Client: Which surface of the target does this minibinder cover?

Consultant: It covers an exposed beta-sheet edge on the eIF-4F 25 kDa subunit, along with nearby loops and a hydrophobic patch on a helix. All structures and binding changes discussed here are computed, not measured.

Client: The target sequence is: MRENEPLSANILALPLYNHIEPASKLKVGCDYSMFKSGIKPMWEDEHNCRGGRWLINLNKQQRSIELDGFWMEVLMLLIGEAFEEHSDEVCGAVVNVRSKGDKIGVWTADAKKSDSIMKIGQTLKERLNIPRLTNIGFQAHTDTMVKSGSTAKNRYTV

The 63-residue starting binder is: RRPLLLTHDFVLWVRWPDAQGRIRTSVVYLDENGQLQAKTFDENGNELAAKTAEEVMREAKLI

Backbone model:
């Protein structure tokens, strides 16, 4: 029955995931960043420098409840190109595990492409089951650059 | 059917503090033969001594 099927596509596609800890089990201070090949997970990269991110802030209680589900869903959207024609705008995603609260960011290439940004954000909010009354914001990387004690501005909200 | 979680189109980056609190960045990817590889860099971007992907992930407590 299996003589002509050496390995299933799922096994070849998931070797990393068979072996890694979920984000909620990472040591505080750690990040996972899943980015398209050729794009560094730094805003200075040529693919990122004109872009921004949809930012999802999680409190400490959400780490044990929602973080892993959110991160897995973001990865599935990213790798599965679930943003359709807008998928070319997506650069990657980052999860930060921090004592002050965890963050998930979905990075897009061009902060001026408002239609793509809004569609990506709406899809994120729906697929993560974020409540309608809970807003998430998009921040351009240039607005996130260091300002002492300041919170970066949201250019878009969904 | 299981979705594809890691392909040649994506690279996993891990930022982690080592036992001395020094920030390390590891890059985990599939090579052209479909085998898992890793590289680790110090805070200045210098590549540290070669380790297998499994060794890197265990040191960073990813497995």
């Amino acid at each position: 029955m299996r003589e002509n099927e050496p390995l299933s596509a799922n096994i070849l596609a998931l070797p990393l995931y068979n072996h890694i800890e979920p984000a909620s089990k990472l040591k505080v201070g750690c990040d996972y960043s899943m980015f398209k090949s050729g794009i560094k997970p730094m805003w200075e990269d040529e693919h990122n420098c004109r872009g921004g991110r949809w930012l999802i802030n999680l409190n400490k209680q959400q780490r044990s409840i929602e973080l892993d589900g959110f991160w897995m869903e973001v990865l599935m959207l990213l790798i599965g190109e679930a943003f359709e024609e807008h998928s070319d705008e997506v650069c990657g995603a980052v999860v930060n595990v921090r004592s002050k609260g965890d963050k998930i960011g979905v990075w897009t290439a061009d902060a001026k492409k408002s239609d793509s940004i809004m569609k990506i954000g709406q899809t994120l909010k729906e697929r993560l089951n974020i409540p309608r009354l809970t807003n998430i914001g998009f921040q351009a990387h240039t607005d996130t650059m260091v300002k002492s004690g300041s919170t970066a501005k949201n250019r878009y909200t969904v | 059917r299981r979705p594809l979680l890691l392909t040649h189109d994506f690279v996993l980056w891990v930022r982690w503090p080592d036992a001395q609190g020094r920030i390390r960045t590891s890059v985990v990817y599939l090579d052209e033969n479909g085998q898992l590889q890793a590289k680790t860099f110090d805070e200045n971007g210098n590549e540290l001594a070669a380790k297998t992907a499994e060794e890197v992930m265990r040191e960073a407590k990813l497995i």

How do they fit together?

Consultant: The binder's first strand extends the target's sheet, with binder V11, W13 and R15 making backbone hydrogen bonds to target F35, S33 and D31. Each mutant is built on, and compared with, the best design so far. Edits are always in the binder, and the residues they contact are the target's.

Client: Take F10M with W13A. On that strand, F10 rests against M34, F35, K36, L78 and I79, and W13 against S33, K40 and P41.

Consultant: The mutant ranks worse. Methionine misses I79, and alanine keeps only the backbone bond. Both rings probably bury useful surface, though their effects cannot be separated here.

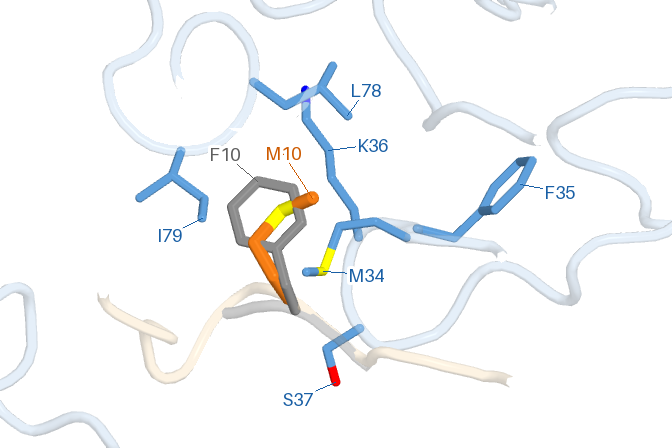
F10M near target M34, L78 and I79, with the old side chain gray, the new one orange and target residues blue. These views use one predicted model apiece and draw its polar contacts as dashes; the text follows the consensus of the predictions, so the two can differ.

Client: What about L5W with F10Y? Loop residue L5 touches Y17 and bonds to the A13 backbone, while F10 reaches the helix.

Consultant: Predicted affinity is about the same. Tyrosine keeps the ring's contacts and adds a hydrogen bond to the L78 backbone, suggesting another aromatic fits. Tryptophan meets target L12 as the binder shifts.

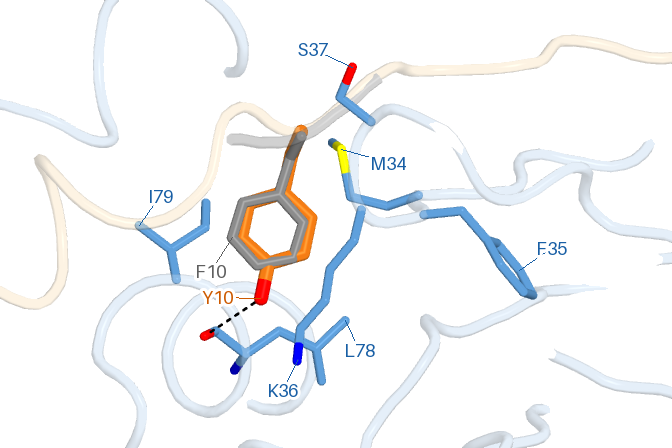
F10Y beside target M34, K36, L78 and I79.

Client: And F10N with L12G? Both strand residues touch M34, and binder L12 also meets Y32.

Consultant: This is a far poorer predicted binder, with no reliable placement on the target. Removing two hydrophobic side chains probably hollows out the interface, and glycine may loosen the strand.

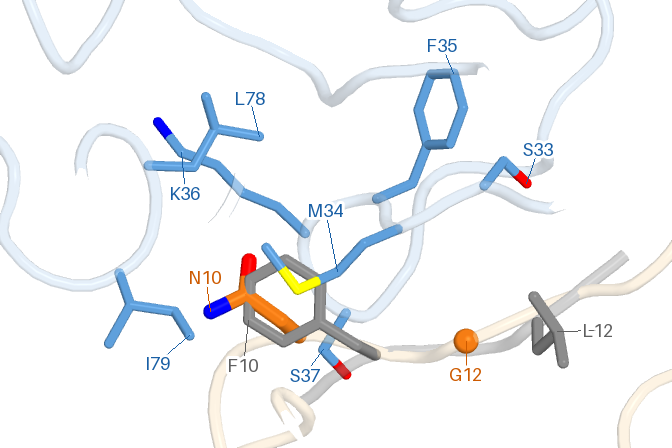
F10N and L12G with target M34, L78 and I79.

Client: How do L6I and D9N fare? In the loop, L6 contacts L16 and M34 and bonds to the A13 backbone; D9 has a backbone bond with S37.

Consultant: They come out behind in the prediction. Asparagine keeps its bond, but the binder moves, and isoleucine lies against target L12, A13 and I79 without the backbone bond. Branching so near the backbone may suit this loop less well.

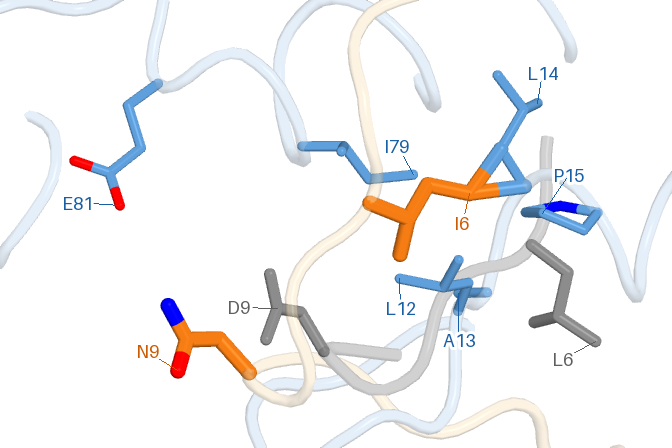
L6I and D9N near target L12, A13 and I79, with the old binder overlaid on the new pose.

Client: Consider V11S with L62Y. V11 touches S37, while L62, near the binder's tail, touches Y32 and bonds to the E21 backbone.

Consultant: The ranking hardly moves. Serine preserves the strand pairing, which may matter more than the side chain there. Tyrosine relocates to K25, L26 and K27, apparently trading one foothold for another.

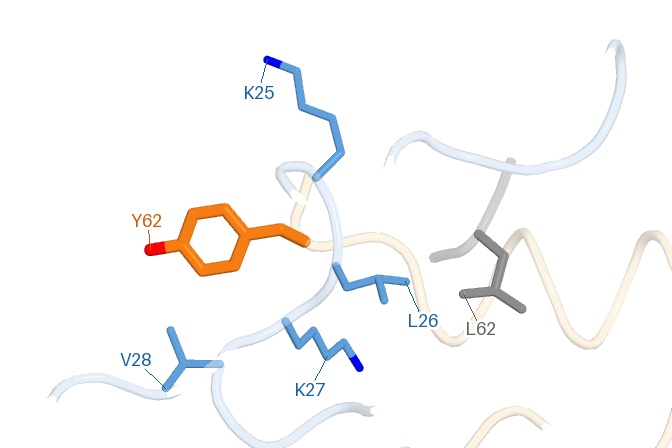
L62Y by target K25, L26 and K27, with the old binder overlaid on the new pose.

Client: What of H8L with P17I? Loop residue H8 only grazes S37, and P17, on the first strand, meets K27.

Consultant: They finish roughly level in the prediction. Leucine reaches K36 and isoleucine G29, but in the shifted complex binder L6 loses packing and R15 loses its salt bridge to D31. Gains and losses may cancel.

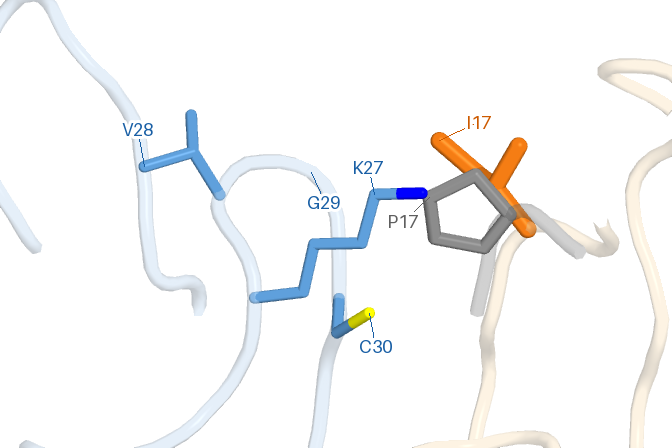
P17I alongside target K27, G29 and C30.

Client: And D9L with R15Y? D9 bonds to S37, and R15 pairs with negatively charged D31 while sitting near positively charged R98.

Consultant: Predicted affinity decreases sharply. Both backbone bonds survive and tyrosine still touches D31, though the salt bridge goes and the binder shifts. Those contacts alone don't explain so large a drop.

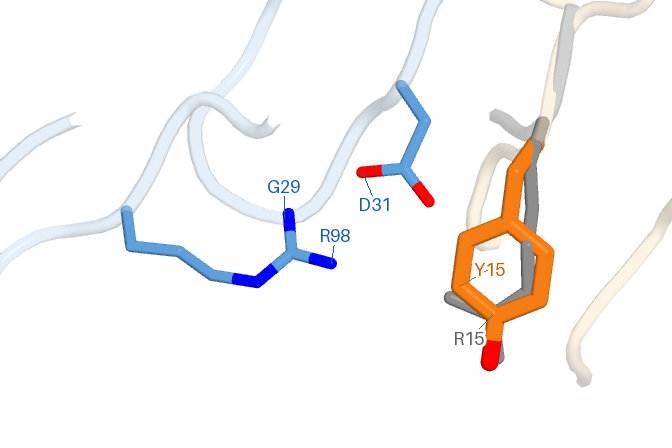
R15Y near target G29, D31 and R98.

Client: Suppose D9A comes with V14G. D9 holds S37 through its backbone, and strand residue V14 leans on Y32.

Consultant: That ranks far worse, so the starting design still stands. No dependable bound structure emerges. Glycine plausibly removes packing and makes the strand too flexible, but D9A may contribute.

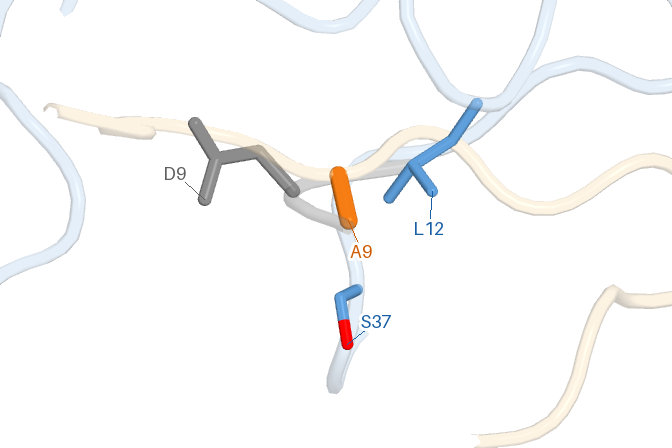
D9A with target L12 and S37.

Client: What happens with V11A and P17I, where the old residues touch S37 and K27, respectively?

Consultant: The mutant is a better predicted binder, and both edits carry forward. Alanine keeps the F35 backbone bond, isoleucine meets C30, and binder H8 and F10 gain hydrogen bonds to S37. A smaller residue at 11 may let that stretch settle closer, though neither edit is isolated.

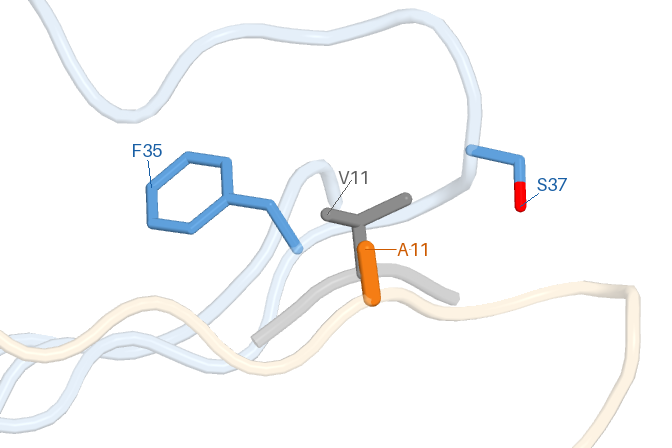
V11A next to target F35 and S37.

Client: From there, what about L12W with R15T? Binder L12 now touches only M34, and R15 has its salt bridge to D31.

Consultant: The pair is predicted to impair binding. Tryptophan adds I20, Y32 and L75, while threonine swaps the salt bridge and packing for a hydrogen bond to the D31 backbone. The ring may crowd its site, or threonine may cover D31 too poorly.

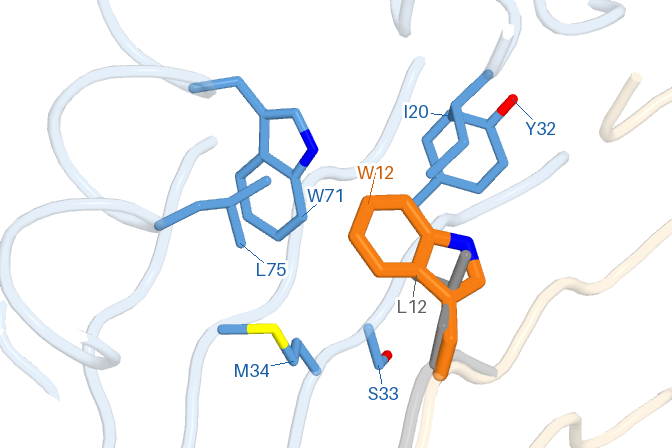
L12W among target I20, Y32, M34 and L75.

Client: And H8P with R15Y? H8 now bonds to S37, and R15 lies against D31.

Consultant: The prediction is essentially unchanged. Proline retains the S37 bond and tyrosine still covers D31, although binder I17 loses C30. The salt bridge therefore looks dispensable here, and the earlier drop with R15Y may reflect D9L or the different background.

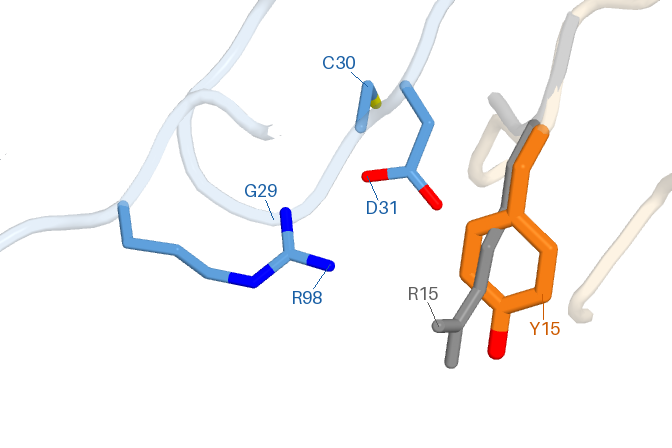
R15Y beside target C30, D31 and R98.

Client: How about R2M with D9Y? R2, in the opening loop, only brushes N18 and H19; D9 has its S37 backbone bond.

Consultant: Predicted affinity increases, making this the best design so far. Methionine bonds to the I20 backbone and nestles among I20, P22, W71 and M72, while binder L4 gains a backbone bond to N18. Tyrosine just keeps the existing bond, so hydrophobic anchoring of the loop is the likelier explanation, though unproven.

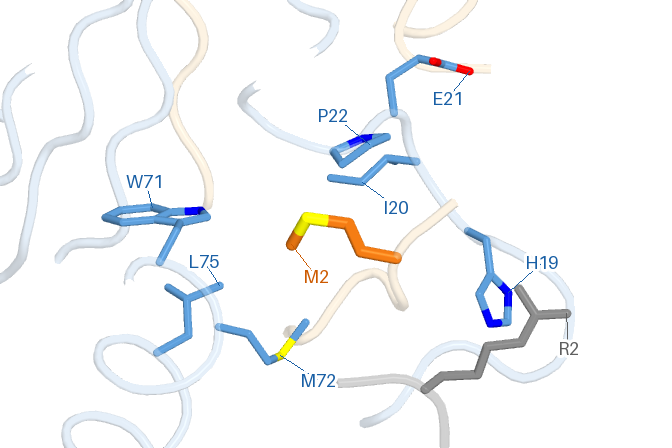
R2M among target I20, P22, W71 and M72, with the old binder overlaid on the new pose.

Client: Take L5W with I63H. L5 now sits against M72, L75 and I79, and terminal I63 skims H19 and I20.

Consultant: That comes out far behind in the prediction. Tryptophan contacts P6 and I79, histidine finds no lasting partner, and the binder shifts, breaking its R1 salt bridge to E21 and its M2 bond to I20. The bulky ring may pry the anchored loop away.

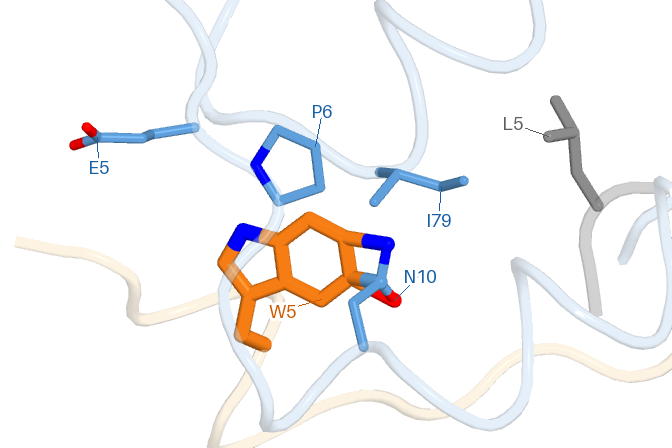
L5W near target P6 and I79, with the old binder overlaid on the new pose.

Client: What about W13V with I63S? W13 covers S33, K40 and P41, whereas I63 makes only glancing contact.

Consultant: This mutant ranks far worse. Valine keeps the backbone bond but packs against P41 alone, serine has no stable contact, and the opening loop again loses bonds. As with W13A, losing the broad ring is a plausible cause.

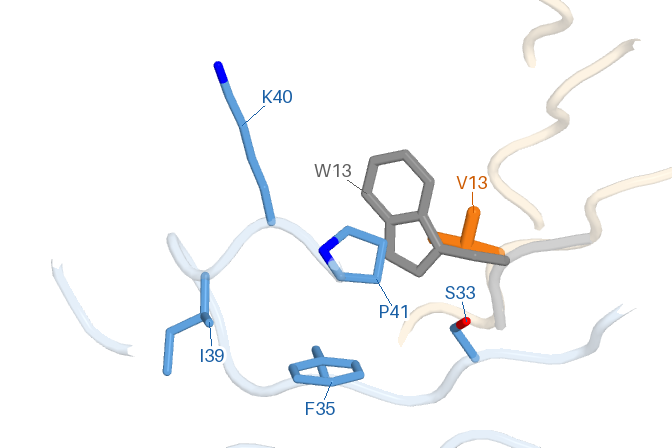
W13V facing target S33, K40 and P41.

Client: And Y9D with V28F? Y9 bonds to the S37 backbone, while V28, on the second strand, has no regular target contact.

Consultant: Together they are predicted to improve binding, and both are kept. The restored aspartate makes a second hydrogen bond with S37, and binder R1 and M57 gain packing on E21 and I20. Phenylalanine has no steady partner on the target, so any contribution is presumably indirect.

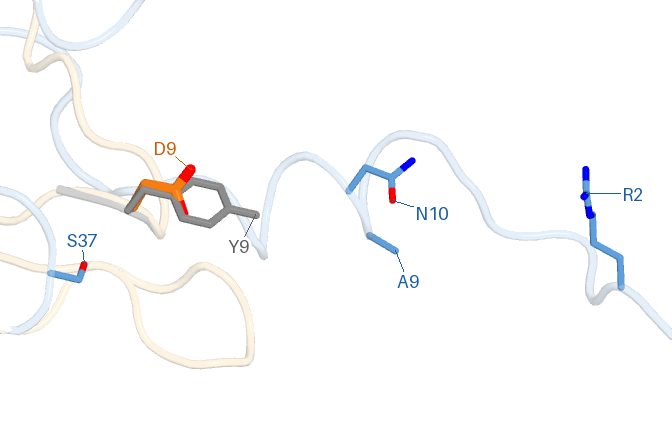
Y9D with target R2, N10 and S37.

Client: How do M2Y and W13M fare? M2 sits among I20, P22, W71 and M72, and W13 touches K40 and P41.

Consultant: Predicted affinity decreases, so neither is kept. Tyrosine gains D68 but gives up packing on I20 and W71, and methionine at 13 loses K40. The first site may prefer a flexible chain and the second a broad ring.

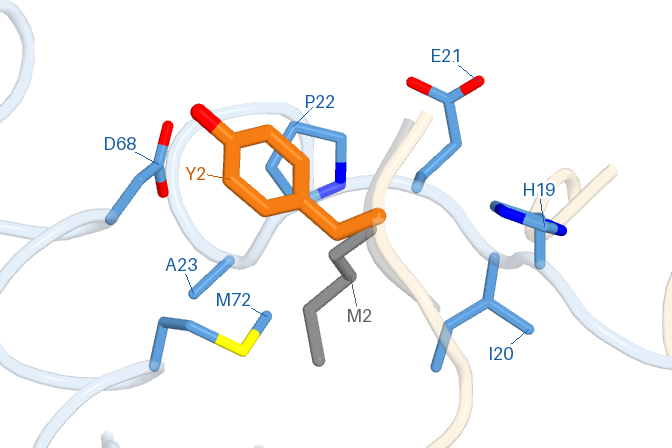
M2Y near target I20, P22, D68 and M72.

Client: Which design is best overall?

Consultant: The one carrying R2M, V11A, P17I and V28F, which ranks far better than the start and has a confidently predicted interface. Its sequence is: RMPLLLTHDFALWVRWIDAQGRIRTSVFYLDENGQLQAKTFDENGNELAAKTAEEVMREAKLI

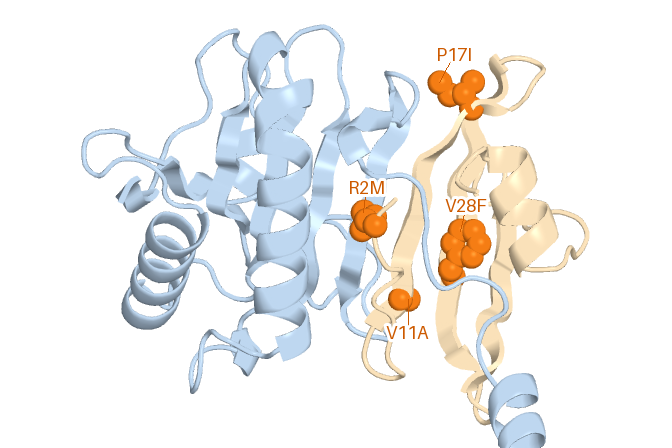
The whole final complex, with the target pale blue, the binder pale orange and side chains that differ from the start as orange spheres.

Client: So what does this target want from a binder?

Consultant: The predictions favor a strand paired with target D31, S33 and F35. It carries an aromatic at 10 against M34, L78 and I79, tryptophan at 13 over K40 and P41, and medium-sized hydrophobic residues at 12 and 14 by Y32. Alanine suits 11 alongside isoleucine at 17, and 15 accepts arginine or, in one setting, tyrosine.

In the opening loop, they favor methionine at 2 near target W71, leucines at 5 and 6, and aspartate at 9 together with phenylalanine at 28 on the second strand. Because edits come in pairs, these preferences are inferences. The predictions argue against glycine in the pairing strand, smaller residues at 13, and bulky rings at 2 or 5 once that loop is anchored.